Engineer: The target is a CoA pyrophosphatase from Gammaproteobacteria: MSVLQRVRERVGGSVVPALEEADAAVLLALTAQPAPELILTLRAAHMSTHPGEVAFPGGRRDREDRDLIHTALRESHEEIALDPACVEVVGALRGRTSRFGVRVCPVVAVVPADLQLEPNRAELDEVYRIPLAHFLLRENLRIDRVLHQGREMDVPWYPWGERQVWGLTAVMLLDLLEAAFDFHVELRR

The starting design is a 67-residue minibinder: QEIKYQIEFSPDDPEVKKYFKRLKERGGKNYQKVAKEVFKKFLEEKGKELVRAYPFDGFIVVLYKKL

The two are predicted to dock like this:
Amino acid sequence: MSVLQRVRERVGGSVVPALEEADAAVLLALTAQPAPELILTLRAAHMSTHPGEVAFPGGRRDREDRDLIHTALRESHEEIALDPACVEVVGALRGRTSRFGVRVCPVVAVVPADLQLEPNRAELDEVYRIPLAHFLLRENLRIDRVLHQGREMDVPWYPWGERQVWGLTAVMLLDLLEAAFDFHVELRR
Amino acid sequence: QEIKYQIEFSPDDPEVKKYFKRLKERGGKNYQKVAKEVFKKFLEEKGKELVRAYPFDGFIVVLYKKL
Repeated sequence: MSVLQRVRERVGGSVVPALEEADAAVLLALTAQPAPELILTLRAAHMSTHPGEVAFPGGRRDREDRDLIHTALRESHEEIALDPACVEVVGALRGRTSRFGVRVCPVVAVVPADLQLEPNRAELDEVYRIPLAHFLLRENLRIDRVLHQGREMDVPWYPWGERQVWGLTAVMLLDLLEAAFDFHVELRR
Repeated sequence: QEIKYQIEFSPDDPEVKKYFKRLKERGGKNYQKVAKEVFKKFLEEKGKELVRAYPFDGFIVVLYKKL
């Protein structure tokens, strides 16, 4: 069974939350090739929001969005020129909430491997295609034991060159790996 | 495993305002790296060893160890 067939079977048929149950959506897009790559972005340093963060393409829902899939696709089109007509939507993962209370719907999708992705320089500094296999190697996963406001918790992160995939982005990534590949990580929260 | 301590620096905090100014001036594509460099100096003055620095929603989230 191919990697992408496993993603389709394990994430496919998952329920997309109603529009009012989330404030934002992101796209976990995998390229259609034998060794799939996950698309990530580097948020532009000059932005007032999220400067310098590594994140999935996506953003807040808009009045015109009919569902959270439309939110993820509209924002991805704007940010990286990803044509919605080329996207195979697979399903959604559990929602996650940011530290500021923003409820995020992670939408999983498959896209053609030969797409020309162009960062919108008003919002992004870079677009990355990172091999999914990098994240499936347990030795690449780092976990910091952190004391914050009297609470001990595990903070997961992945190195990638001089960048770090961490925070909510890392958590949603781990949710994908758990759902599709039984990659289980115990994180005390 | 040694426990790390988390602290969040707001760009509006007067104590660190000059470091955020420097970050905005020098950051560019190296925003994370510059944040680590800038806040490392601040924390060392307070007897703390910076381990990691993450940009998050305009804040800089730092993990540190006590020296």

How does it sit?

Analyst: Its first strand pairs with the target strand carrying Arg145 and Leu147. Its second helix lies near target Ala45 and Glu126, while its other strands cover target Asp144, Trp166 and Phe100. All structures and outcomes here are computed predictions about the interface, not measurements.

Engineer: Take Q6P+K29R+Y31M. Binder Gln6 pairs with target Leu147, Lys29 salt-bridges target Glu126, and Tyr31 rests on target Ala45, Pro51 and Gly52. A predicted gain or loss?

Analyst: Seemingly a large loss, with no reliable binding pose. Proline lacks a backbone NH and may break the strand pairing, though the other replacements could contribute.

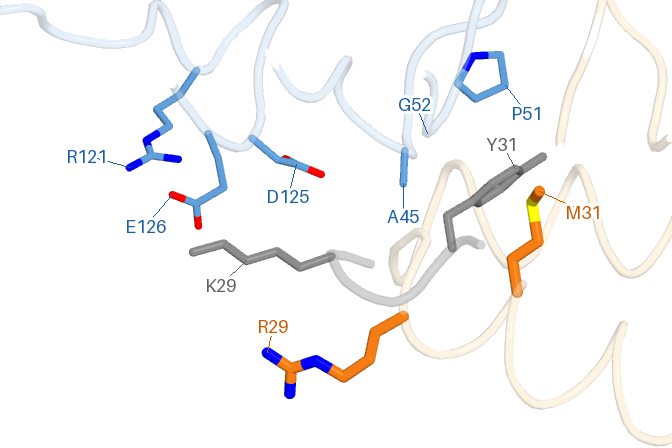
K29R and Y31M overlaid on the starting pose near target Pro51 and Glu126, with old side chains gray, new ones orange and target residues blue. In every panel, a dashed line is a polar contact in that particular model; the text goes by what most predictions agree on, which may be fewer bonds.

Engineer: Evaluate Q32Y+K36R+Y54F+F56S. Gln32 grazes target Arg163 and Gln164, Lys36 has no stable contact, Tyr54 meets target Gln164 and Trp166, and Phe56 covers target Arg99, Phe100 and Trp166.

Analyst: A better binder, by prediction, and the new running best. Tyr32 hydrogen-bonds to the target's Gly52 backbone and lies against Arg163. Phe54 keeps its partners, Ser56 retains only Trp166, and Arg36 stays free. Tyrosine's reach may explain the gain, but it isn't tested alone.

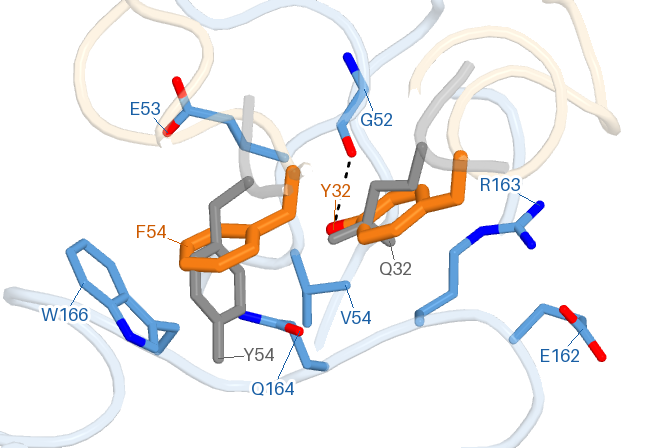
Q32Y and Y54F beside target Gly52, Arg163, Gln164 and Trp166.

Engineer: Does L23F+F54D+V61I favour binding in the model? Leu23 brushes target Ala45, while Phe54 and Val61 both contact target Trp166.

Analyst: It strongly disfavours it, and no credible pose emerges. Putting a charge where a ring covered tryptophan is the likeliest cause.

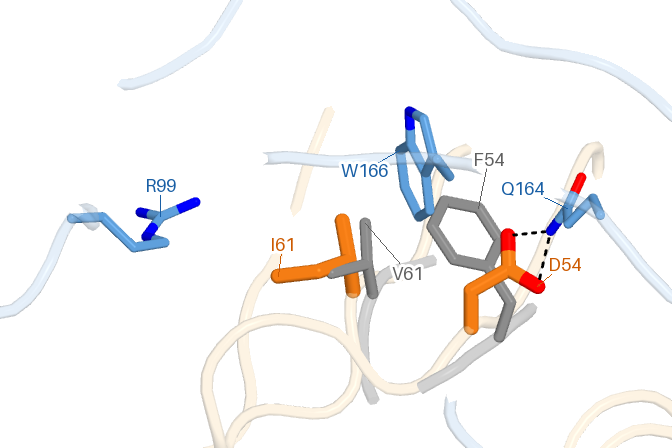
F54D and V61I near target Gln164 and Trp166.

Engineer: K4L+D57E+L63F: keep or toss? Lys4 salt-bridges target Asp144, Asp57 touches target His50 and Phe100 near the like-charged Glu53, and Leu63 meets target Val146.

Analyst: Keep; predicted binding improves, making this the running best. Leu4 gives up the salt bridge but preserves strand pairing. Glu57 hydrogen-bonds to target Ser98, and Phe63 spans target Asp144, Val146 and Val155. Broader nonpolar coverage and less repulsion may both help.

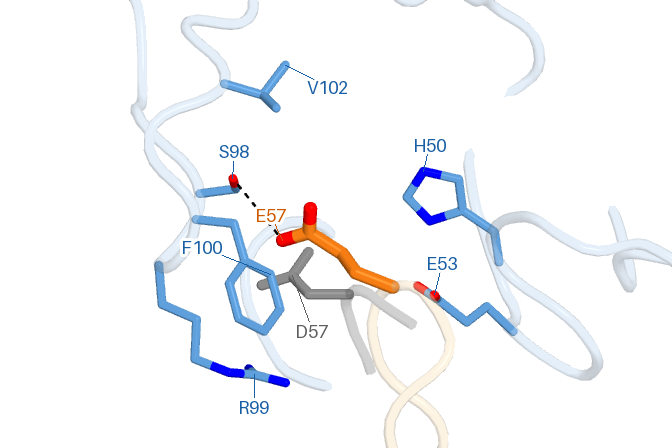
D57E among target His50, Glu53, Ser98 and Phe100.

Engineer: Is E2K+Y31V+R52V a gain or a loss? Glu2 skims target Arg145, Tyr31 still covers target Ala45, Pro51 and Gly52, and Arg52 salt-bridges target Asp144 beside Trp157.

Analyst: A large predicted loss. Lys2 changes little, but Val31 loses steady contact, and Val52 touches target Trp157 and Gln164 without the salt bridge. Valine probably lacks the reach for the first site and the charge for the second.

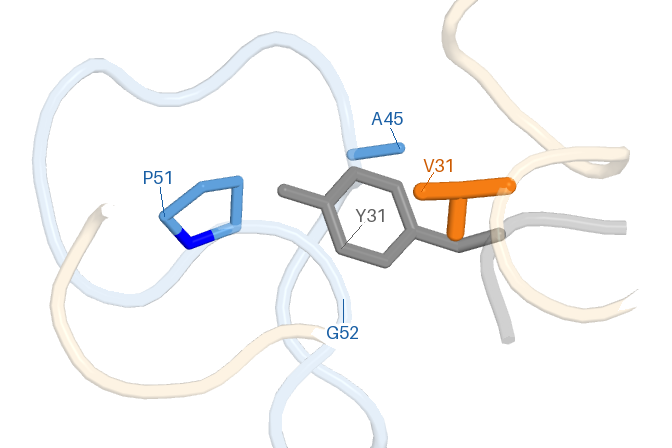
Y31V beside target Ala45, Pro51 and Gly52.

Engineer: Evaluate I3V+D13S. Ile3 leans on target Leu147, and Asp13 has no regular partner.

Analyst: Equivalent in the model, so the running best stays. Val3 adds target Arg145 and Glu152, while binder Tyr31 slips off Ala45 and Pro51. The changes may cancel.

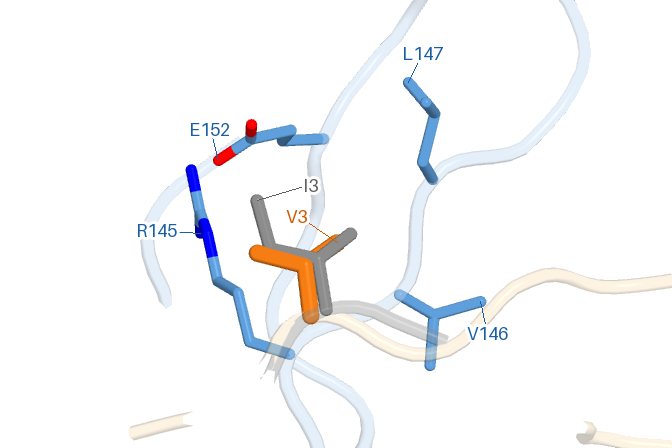
I3V near target Arg145, Leu147 and Glu152.

Engineer: Does I3V+G28P+A53S+F59S favour binding? Besides Ile3 on Leu147, Gly28 grazes target Ala45 and Asp125, Ala53 grazes target Gln164, and Phe59 meets target Phe100.

Analyst: Neither way, the prediction suggests, so nothing carries forward. Val3 again spreads its contacts and Pro28 reaches Ala45. Ser53 changes little, and Ser59 leaves Phe100. That aromatic contact may be dispensable or compensated.

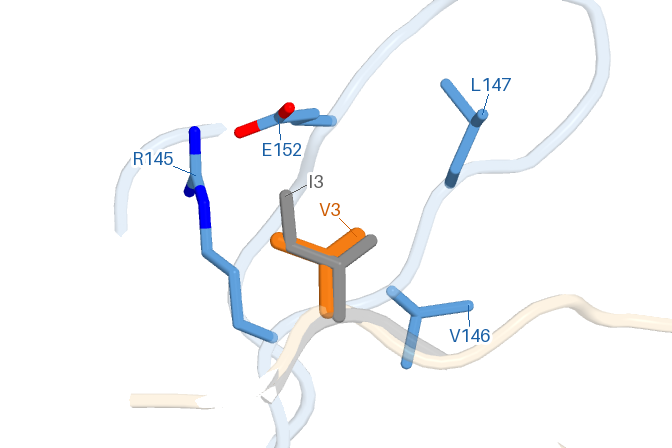
I3V alongside target Arg145, Val146, Leu147 and Glu152.

Engineer: L4K+Q6M+E57D+F63L: keep or toss? Leu4 and Gln6 pair with the target strand, Glu57 bonds to target Ser98, and Phe63 covers target Asp144, Val146 and Val155.

Analyst: Toss; predicted binding worsens. Met6 preserves the pairing, and Lys4 and Asp57 form salt bridges with target Asp144 and Arg99. However, Asp57 sits near Glu53's negative charge and Leu63 loses Val155. Extra salt bridges apparently don't make up for that.

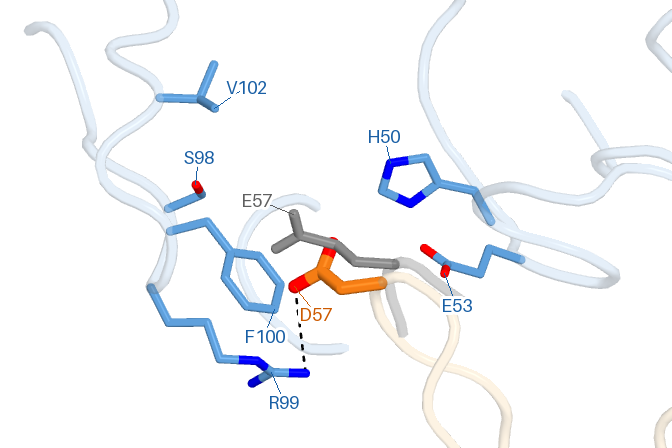
E57D among target His50, Glu53, Ser98 and Arg99.

Engineer: Is Y5F+G28A a gain or a loss? Tyr5 lies on target Leu147, and Gly28 hardly reaches target Ala45 and Asp125.

Analyst: Seemingly a gain in the model, and it becomes the running best. Phe5 keeps Leu147, while Ala28 nestles against target Leu42, Ala44, Ala45 and Asp125. Its methyl plausibly fills a small hollow and steadies the helix, though Phe5 may contribute. Binder Glu57 loses its Ser98 bond.

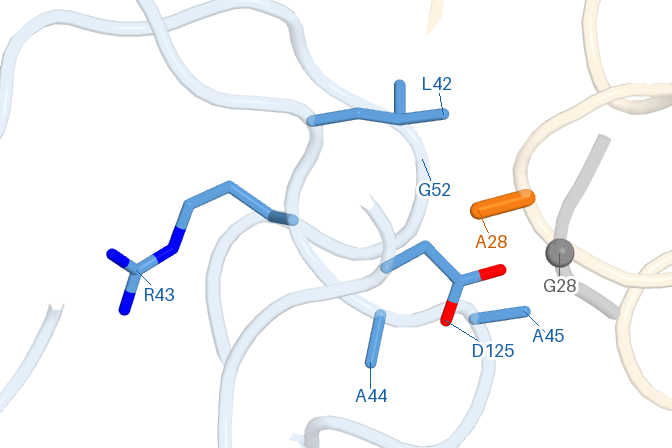
G28A beside target Leu42, Ala44, Ala45 and Asp125.

Engineer: Evaluate K33R+F59H+V61P+F63Y. Lys33 has no steady partner, Phe59 meets target Phe100, Val61 meets target Trp166, and Phe63 covers the patch around target Val146.

Analyst: A far worse binder by prediction, lacking a dependable pose. Proline may disrupt the binder's third strand, and Tyr63 would bring a hydroxyl to a largely nonpolar patch.

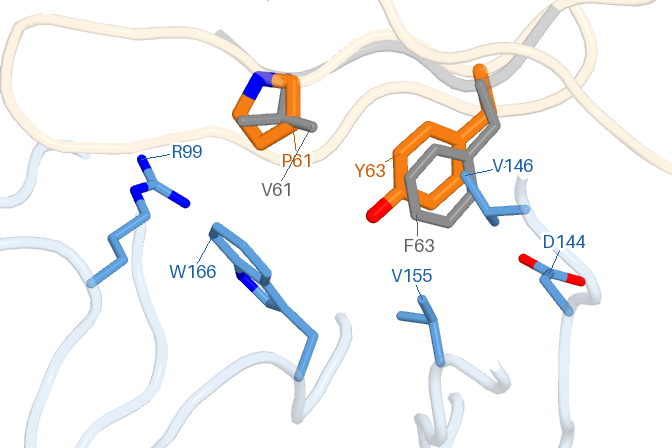
F63Y and V61P near target Val146, Val155 and Trp166.

Engineer: Does Q1M+I3V+F59N+F63L favour binding? Gln1 hydrogen-bonds to target Arg188 and the Ile143 backbone. Ile3, Phe59 and Phe63 sit on target Leu147, Phe100 and the Val146 patch, respectively.

Analyst: The prediction disfavours it. Met1 loses those hydrogen bonds, Val3 adds target Glu152, and Asn59 and Leu63 scarcely touch their partners. Both mutants with F63L fare worse, suggesting that the ring matters.

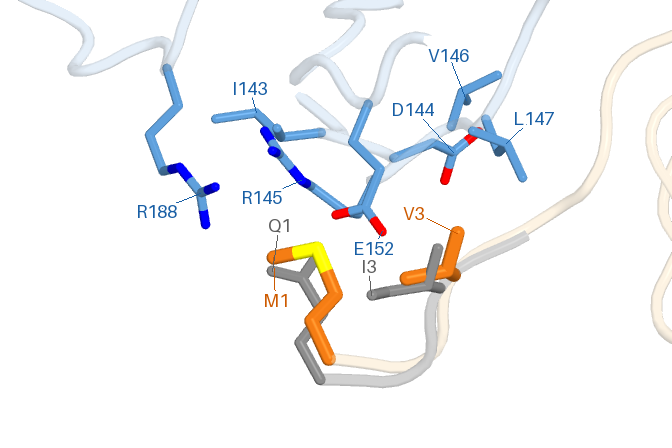
I3V and Q1M near target Ile143, Arg145, Leu147 and Arg188.

Engineer: I3V+E45K+V51A: keep or toss? Ile3 contacts target Leu147, while binder Glu45 and Val51 make no lasting contact.

Analyst: Either; predicted binding is about the same, and the running best stands. Val3 again adds target Arg145 and Glu152. Lys45 and Ala51 stay off the interface, which probably explains their tolerance.

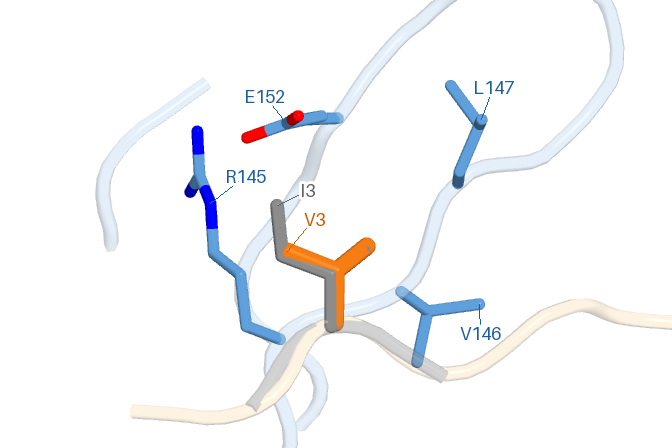
I3V next to target Arg145, Leu147 and Glu152.

Engineer: Is E8R+K33D+E57H a gain or a loss? Glu8 salt-bridges target Arg99, Lys33 is free, and Glu57 touches target His50, Phe100 and the Glu53 backbone.

Analyst: A large computed loss. Arg8 forfeits the salt bridge, while His57 keeps the old contacts. Asp33 pairs with target Arg163 but nears the like-charged Glu162, and binder Ala28 loses most of its packing. The charge reversals are plausible causes.

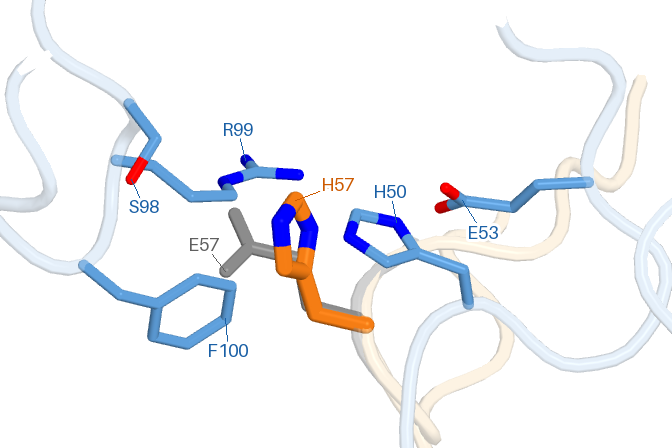
E57H among target His50, Glu53 and Phe100.

Engineer: Evaluate A28P+E44K+A53S. Ala28 sits in its hollow by target Leu42, binder Glu44 has no firm contact, and Ala53 brushes target Gln164.

Analyst: Predicted to be a much worse binder. Pro28 loses contact and neighbouring Lys29 lets go of target Glu126 and Arg163, while Lys44 and Ser53 add nothing. Proline was tolerated earlier in place of glycine, so the cost may lie in surrendering alanine's fit.

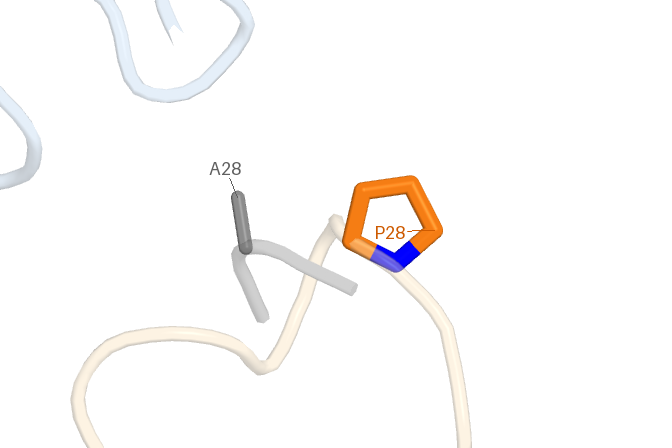
A28P in close-up, with the earlier binder overlaid on the mutant's pose.

Engineer: Does Y31L+E57D+G58L favour binding? Tyr31 covers target Ala45, Pro51 and Gly52, Glu57 meets target His50 and Phe100, and Gly58 skims target His50, Pro51 and Glu53.

Analyst: The model strongly disfavours it. Leu31 keeps only Pro51, and Asp57 bonds to His50 but again nears Glu53's charge. Leu58 reaches Phe100, yet binder Ala28 loses most partners. Losing tyrosine's breadth or glycine's flexibility may unseat the binder.

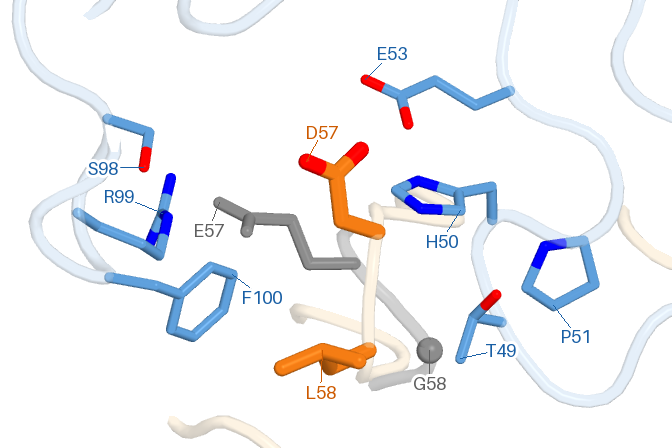
E57D and G58L near target His50, Glu53 and Phe100.

Engineer: Q1W+K33R+E57V+F63V: keep or toss? Gln1 bonds to target Ile143 and Arg188, Lys33 is free, Glu57 lies by target His50, and Phe63 covers the Val146 patch.

Analyst: Toss; predicted binding worsens sharply, with no trustworthy pose. Several interface side chains change together, so the cause is unresolved.

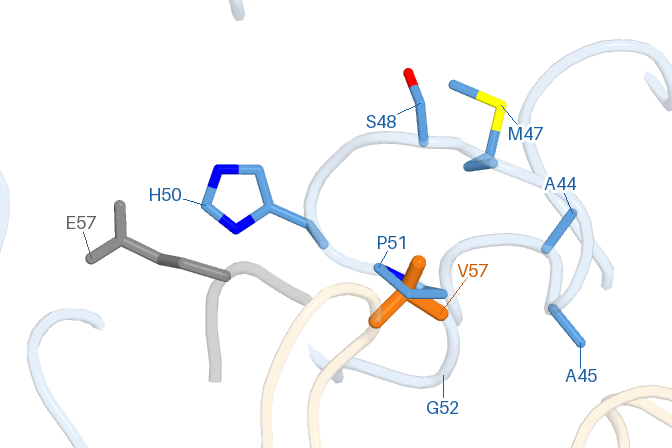
E57V overlaid on the earlier pose near target His50, Pro51 and Gly52.

Engineer: Which design comes out best overall?

Analyst: The one carrying K4L+Y5F+G28A+Q32Y+K36R+Y54F+F56S+D57E+L63F. It is predicted to bind far better than the start, with a confidently modelled interface: QEILFQIEFSPDDPEVKKYFKRLKERGAKNYYKVAREVFKKFLEEKGKELVRAFPSEGFIVVFYKKL

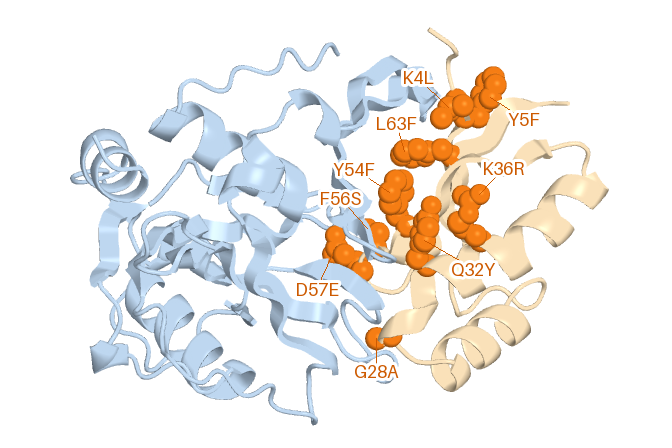
The final complex, with the target pale blue, the binder pale orange and the changed side chains as orange spheres.

Engineer: What does this target want from a binder?

Analyst: The predictions favour backbone pairing from binder positions 4 and 6 to target Arg145 and Leu147. They favour alanine at 28 by target Leu42, tyrosine at 31 over Pro51, tyrosine at 32 by Gln164, and phenylalanines at 54 on Trp166 and at 63 on Val146 and Val155. Binder Glu8, Lys29 and Arg52 complement target Arg99, Glu126 and Asp144, and glutamate seems preferable to aspartate at 57. Position 3 accepts isoleucine or valine.

They disfavour proline in the strands, smaller side chains at 31 or 63, an acid at 54, and losing the charges at 8 or 52. Since replacements always come in groups, each individual preference remains an inference.